User: The target is a limonene-1,2-epoxide hydrolase domain-containing protein from Pseudofrankia: MVQELFAKMPLKGGFIDAIDELFADDAVFAPGPGFPNQSGKQAILALVRSHLDALKYTNEIEVVNVASNGTKVLTERIDWFLDEAGERIHKMELMGVFEVVDGKIRYWRDYFDPRQVEDFGADLSA
The starting design is a 69-residue minibinder: SLSKEEELKIALKFLERMYHVAMRREKRKIRKNNDDPEEAEKLIKKARKRLKKKFKQLAKAIEKVIEDD

Predicted complex (target, then binder):
């Protein structure tokens, strides 16, 4: 399930479809330190759809390690940001936790060094 | 189901956070490279103006995507 989400993230329509299919209606997405949490699948879709289209990037996920314990899925990964040509323009190294209940993602929270986000924001402003 | 106004609020709030993160990096870089507080403040004002202009352009792009949806 979580791996299916990651496989679809580089495909903008696929990522949207994966969220719609795999997330519980009341799922929570915590994008990372200092960024607002999104409560509910529709809020998550609103954020992802608008930002991917407007900022013209997609994500490619490289999974480094995965572990699970009951309903929790713990990931170590590299999230690559791709431009419209498919070229890697930014890299984030991060840890994330998912909760999967009744075949749906109920929770997704990422943890990372916020300096990585600062570098991406500066690149967008250039 | 969310209205377009609600979607816009979500997207722009996230973008505003991106702006503040970018601005924090610029302030830190300028202060590291400039010992004179008055000169650093002048450079920070210039950076803020440049970043606000760019992030206004990004906000307009978001508005268009949501309106066209």
């Amino acid at each position: 399930m979580v791996q299916e989400l990651f496989a679809k993230m580089p495909l903008k329509g696929g990522f949207i479809d994966a969220i719609d299919e795999l997330f519980a209606d009341d799922a929570v997405f915590a994008p990372g330190p200092g960024f607002p949490n999104q409560s509910g699948k529709q809020a998550i879709l609103a954020l992802v759809r608008s930002h991917l289209d407007a900022l013209k990037y997609t994500n490619e996920i490289e999974v480094v390690n995965v572990a699970s314990n009951g309903t929790k899925v713990l990931t170590e990964r590299i999230d690559w940001f791709l431009d419209e040509a498919g070229e890697r323009i930014h890299k984030m190294e991060l840890m994330g936790v998912f909760e999967v209940v009744d075949g749906k993602i109920r929770y997704w929270r990422d943890y990372f060094d916020p300096r990585q986000v600062e570098d991406f924001g500066a690149d967008l402003s250039a | 189901s969310l209205s377009k106004e609600e979607e816009l609020k979500i997207a722009l709030k996230f973008l505003e956070r991106m702006y503040h993160v970018a601005m924090r990096r610029e302030k830190r870089k300028i202060r590291k490279n400039n010992d004179d507080p008055e000169e650093a403040e002048k450079l920070i004002k210039k950076a803020r103006k440049r970043l606000k202009k760019k992030f206004k352009q990004l906000a307009k792009a978001i508005e268009k995507v949501i309106e066209d949806d």
Where does it sit?

Reply: Binder helix 1 runs past the target's A43, L47 and H51, over its F35 and P36 loop, to its acidic E118 and D119. Helix 2 meets the target around A54, L55 and L124. These structures are modeled, and every statement about binding is a prediction drawn from them, not a measurement.

User: For the first step, is F55→S in the binder worth making?

Reply: Probably not; binding is predicted to fall. F55, on helix 2, only grazes the target's G121 and S125, and the serine variant cannot be placed reliably. Such light contacts hardly explain the loss, though the ring may support the binder's own fold. The starting design stays.

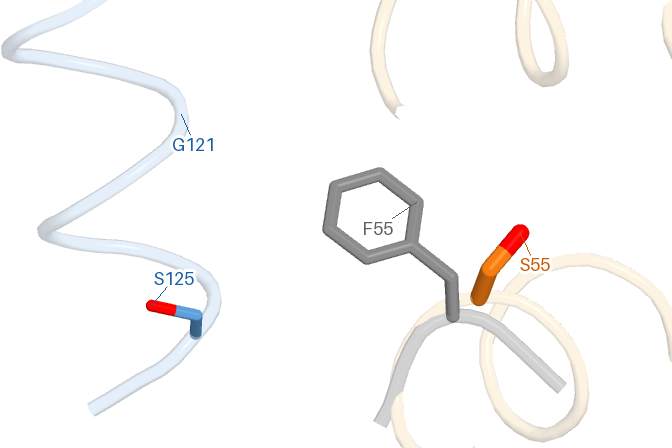
F55→S near target G121 and S125, with the old side chain gray, the new one orange and target residues blue. In every panel, a dashed line is a polar contact in that particular model; only those that persist from model to model count as bonds in the text.

User: Does V21→W give the target a stronger partner than the best design so far?

Reply: No, an equivalent one is predicted. V21, on helix 1, rests against the target's F35, V117 and E118. Tryptophan keeps those neighbors and reaches target P114, apparently to no benefit, so valine stays.

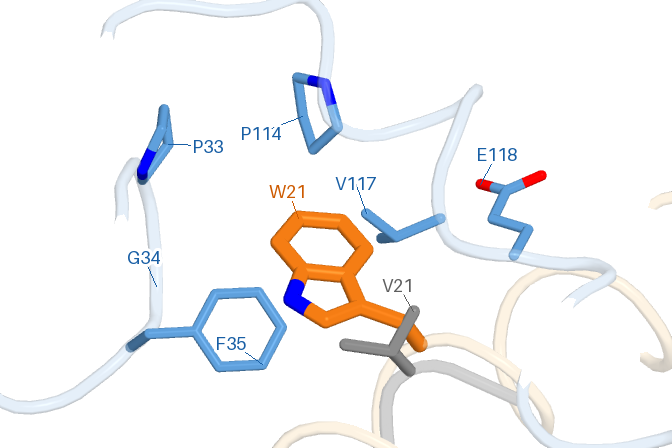
V21→W with target F35, P114, V117 and E118.

User: What do I10→M and F14→W together do to the strength of the complex?

Reply: They are predicted to weaken it greatly, and neither is kept. On helix 1, I10 touches the target's A43 and L47, while F14 nestles among its P31, F35, P36, L47 and H51. The variant has no dependable binding arrangement. Tryptophan may crowd that hollow, but the two effects cannot be separated.

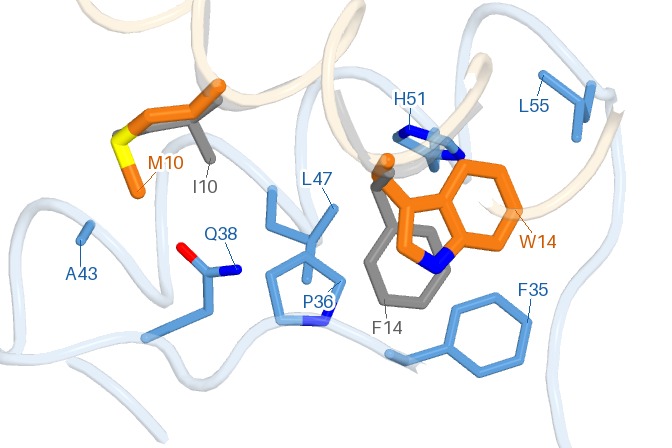
I10→M and F14→W, overlaid on the earlier pose, with target F35, A43, L47 and H51.

User: Describe the change in predicted affinity from R25→Q.

Reply: Predicted affinity falls sharply. R25, on helix 1, forms a salt bridge with target D119 and lies against target E118 and A122. Glutamine's placement is uncertain, but losing a positive charge beside this acidic patch is a plausible cause. Arginine stays.

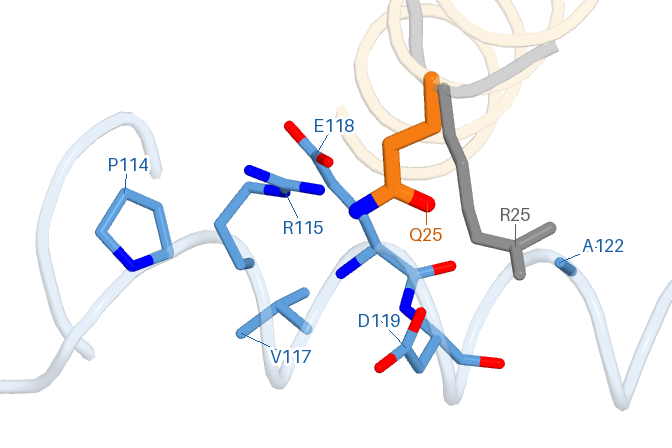
R25→Q, overlaid on the earlier pose, with target E118, D119 and A122.

User: For F14→H, which way does binding move?

Reply: Upward: predicted binding improves. Histidine keeps phenylalanine's contacts with target P31, F35, L47 and H51 but drops P36, and binder V21 loses touch with target F35. A smaller, more polar ring may suit a hollow partly lined by histidine. This becomes the best design so far.

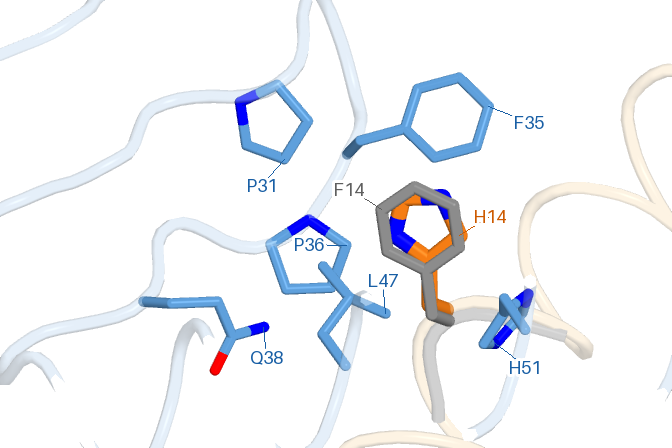
F14→H among target P31, F35, P36, L47 and H51.

User: Is L15→Q worth adding to that design?

Reply: Probably not; a large drop in binding is predicted. L15, on helix 1, just brushes target H51, and the variant's position is unresolved. That contact explains little, although a polar amide could disturb packing between the binder's helices. Leucine stays.

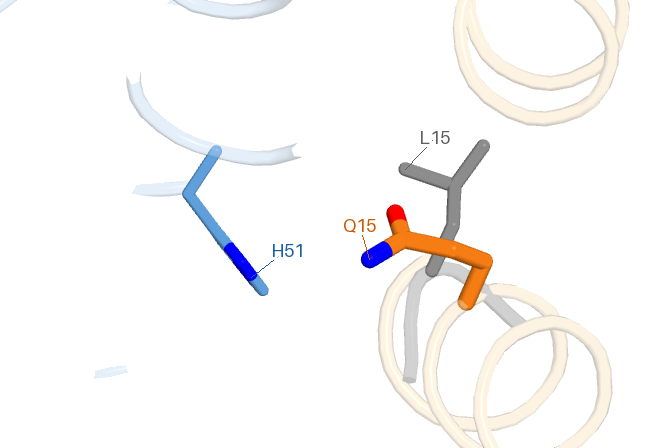
L15→Q beside target H51.

User: Would R24→Y make a stronger partner than the best design so far?

Reply: No, a weaker one is predicted. R24, on helix 1, forms a salt bridge with target E118, which tyrosine scarcely reaches. Binder R25 also shifts its packing from target A122 to D119. The lost charge pairing is the likely cost, and R24 is retained.

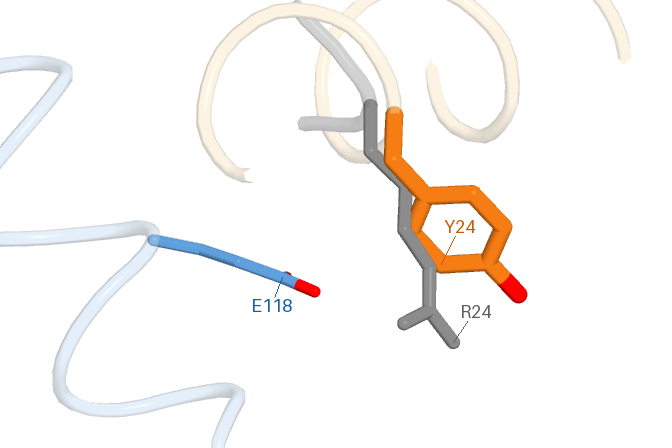
R24→Y beside target E118.

User: How does E7→I affect the strength of the complex?

Reply: It is expected to weaken it severely. E7, early in helix 1, leans on target A46, and no trustworthy placement emerges with isoleucine. Glutamate has no modeled salt bridge to the target, so the contacts leave this loss unexplained. E7 stays.

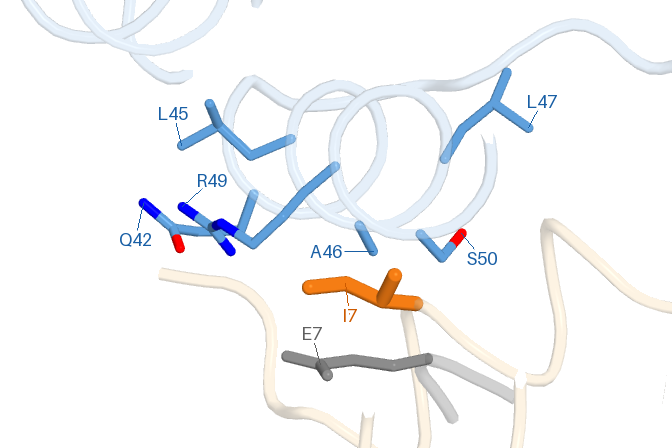
E7→I, overlaid on the earlier pose, with target A46, R49 and S50.

User: How does predicted affinity change with L15→V and F55→N in one step?

Reply: It falls steeply, and both are dropped. Binder L15 and F55 only skim target H51 and G121, respectively, and the variant cannot be positioned with confidence. Shrinking two hydrophobic side chains might loosen the binder's fold, but neither substitution can be singled out.

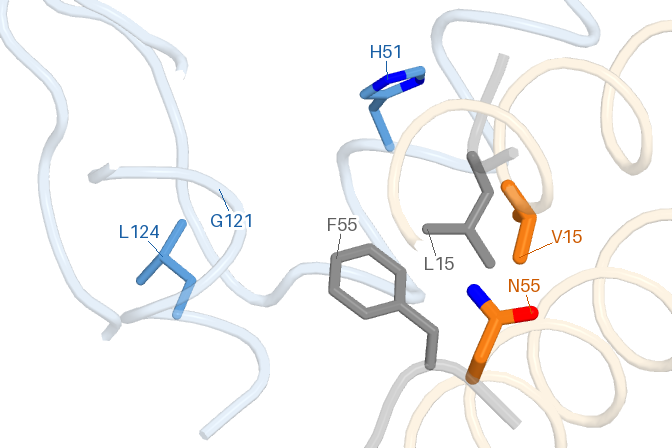
L15→V and F55→N with target H51, G121 and L124.

User: Indicate the direction of any change in binding for L2→I.

Reply: Downward: predicted binding deteriorates greatly. L2, in the binder's opening loop, contacts target Q42 and A43. Isoleucine is the same size but branches nearer the backbone, so shape may matter, though the variant's model is too uncertain to show how. Leucine stays.

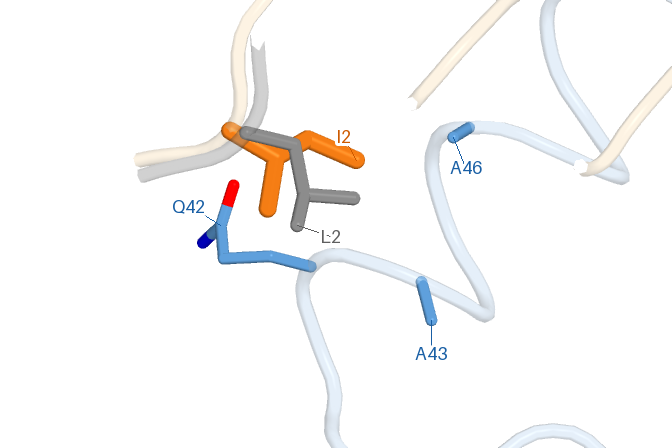
L2→I with target Q42, A43 and A46.

User: What about I10→H? Worth it?

Reply: Probably not; binding is predicted to be far weaker. I10 covers the target's nonpolar A43 and L47, and the histidine variant finds no convincing fit. A polar ring is presumably a poor match for that patch, so isoleucine remains.

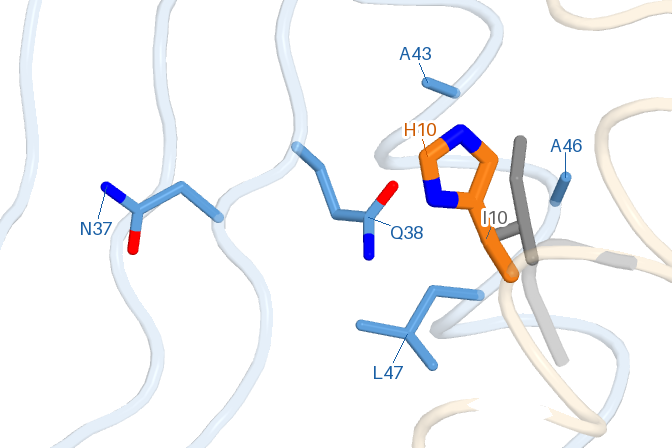
I10→H, overlaid on the earlier pose, with target A43, A46 and L47.

User: Check whether M18→W gives the target a stronger partner.

Reply: No, a much weaker one is predicted. M18, midway along helix 1, fits among the target's hydrophobic F35, L55 and F120. Tryptophan's contacts cannot be assigned reliably, but its rigid double ring may be too large for the space. Methionine stays.

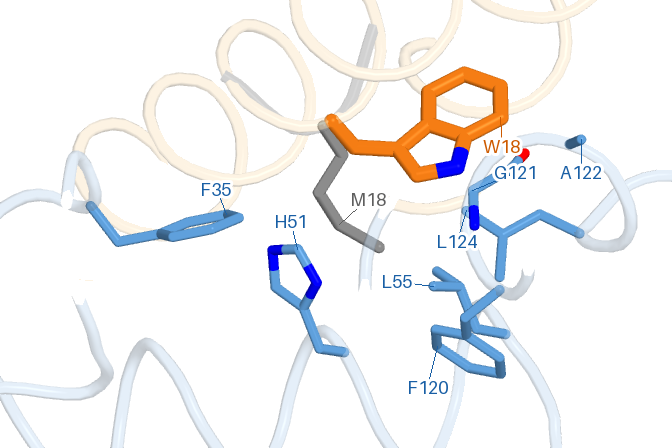
M18→W, overlaid on the earlier pose, with target F35, L55 and F120.

User: What does V21→A do to the strength of the complex?

Reply: It strengthens it, by prediction. Valine touches target V117 and E118, whereas alanine touches only E118. Nearby, binder R17 trades packing against target G34 for P36. Since tryptophan brings no gain here, bulk seems unnecessary, and alanine's preference for helices may help. A21 joins H14 in the best design so far.

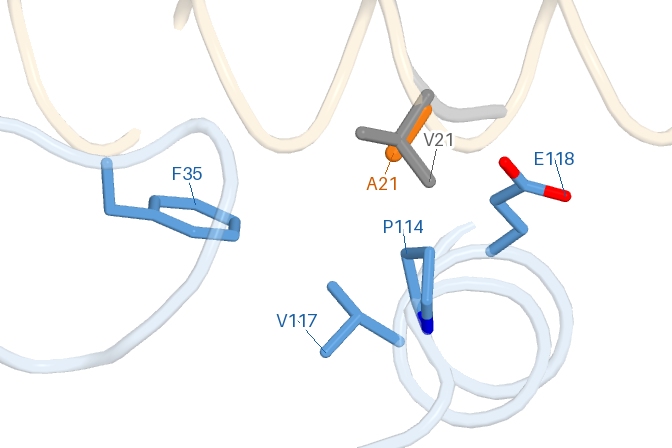
V21→A with target F35, V117 and E118.

User: Describe the change in predicted affinity from R17→A with M18→L.

Reply: Predicted affinity rises. At binder position 17, alanine keeps contact with target F35 but gives up P36 and a hydrogen bond to the G34 backbone. At 18, leucine keeps target F35 and F120 and exchanges L55 for G121. Elsewhere, binder R25 gains a salt bridge to target D123, and binder A22 and L58 reach target A122 and L55, respectively. The helices may settle more favorably, though neither substitution can take sole credit. Both carry forward.

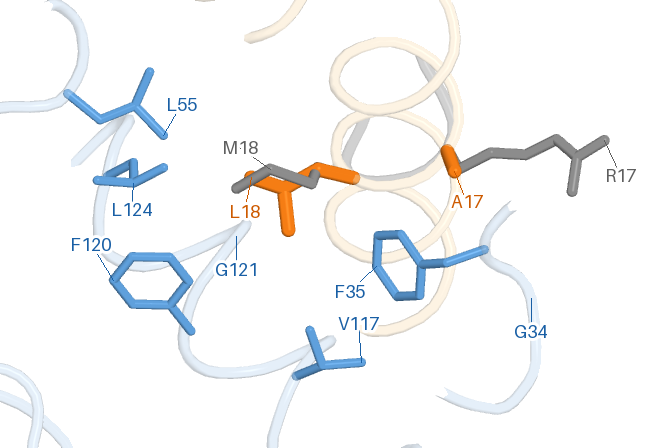
R17→A and M18→L with target G34, F35, L55, F120 and G121.

User: For F55→Y, in which direction does binding go?

Reply: Upward: modeled binding improves. Phenylalanine merely grazes target G121, while tyrosine hydrogen-bonds to its backbone. Binder K54 gains hydrogen bonds to the backbone of target A122 and L124 and touches A126, while binder R50 and K54 both let go of target S125. Unlike serine or asparagine, tyrosine keeps the ring, which probably holds its hydroxyl within reach of the target. Y55 is kept.

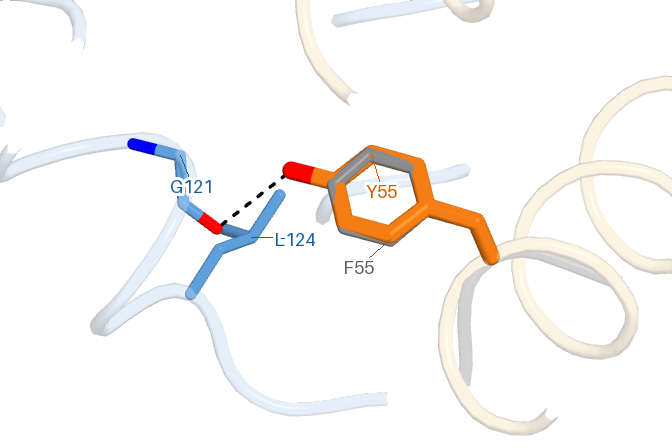
F55→Y with target G121 and L124.

User: Is K13→R worth making?

Reply: Not for binding; no real change is expected. Either side chain on helix 1 lies against target P36, and both are long and positive, which may explain the tie. Lysine stays.

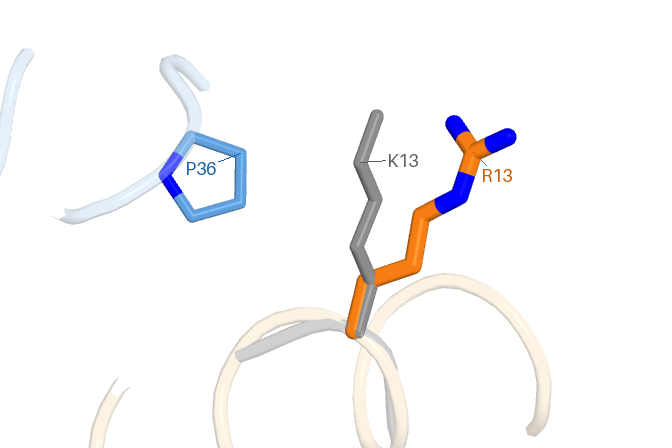
K13→R beside target P36.

User: Which design is best overall?

Reply: The one carrying F14→H, R17→A, M18→L, V21→A and F55→Y. Its interface is modeled with confidence, and it is predicted to bind far better than the start.
Its sequence is: SLSKEEELKIALKHLEALYHAAMRREKRKIRKNNDDPEEAEKLIKKARKRLKKKYKQLAKAIEKVIEDD

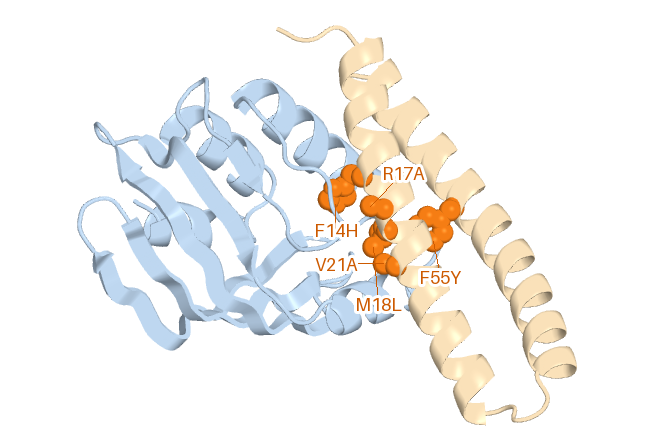
The final complex, with the target pale blue, the binder pale orange and side chains that differ from the start as orange spheres.

User: What does this target want from a binder?

Reply: The predictions favor moderately sized side chains along binder helix 1: nonpolar I10 against target A43 and L47, a compact H14 ring among target P31, F35, L47 and H51, and aliphatic L18 against target F35 and F120. Small alanines suit binder positions 21 and 17, though A17 and L18 are supported only as a pair. Positive charges at binder 24 and 25 complement the target's E118, D119 and D123, and tyrosine at binder 55 offers both a ring and a hydrogen bond to the target's G121 backbone.

In the binder, the predictions disfavor removing either of those charges, putting tryptophan at 18 and possibly 14, making 10 or 15 polar, and losing the ring at 55. They also favor keeping L2 and E7 over isoleucine, even though both have only modest contact with the target.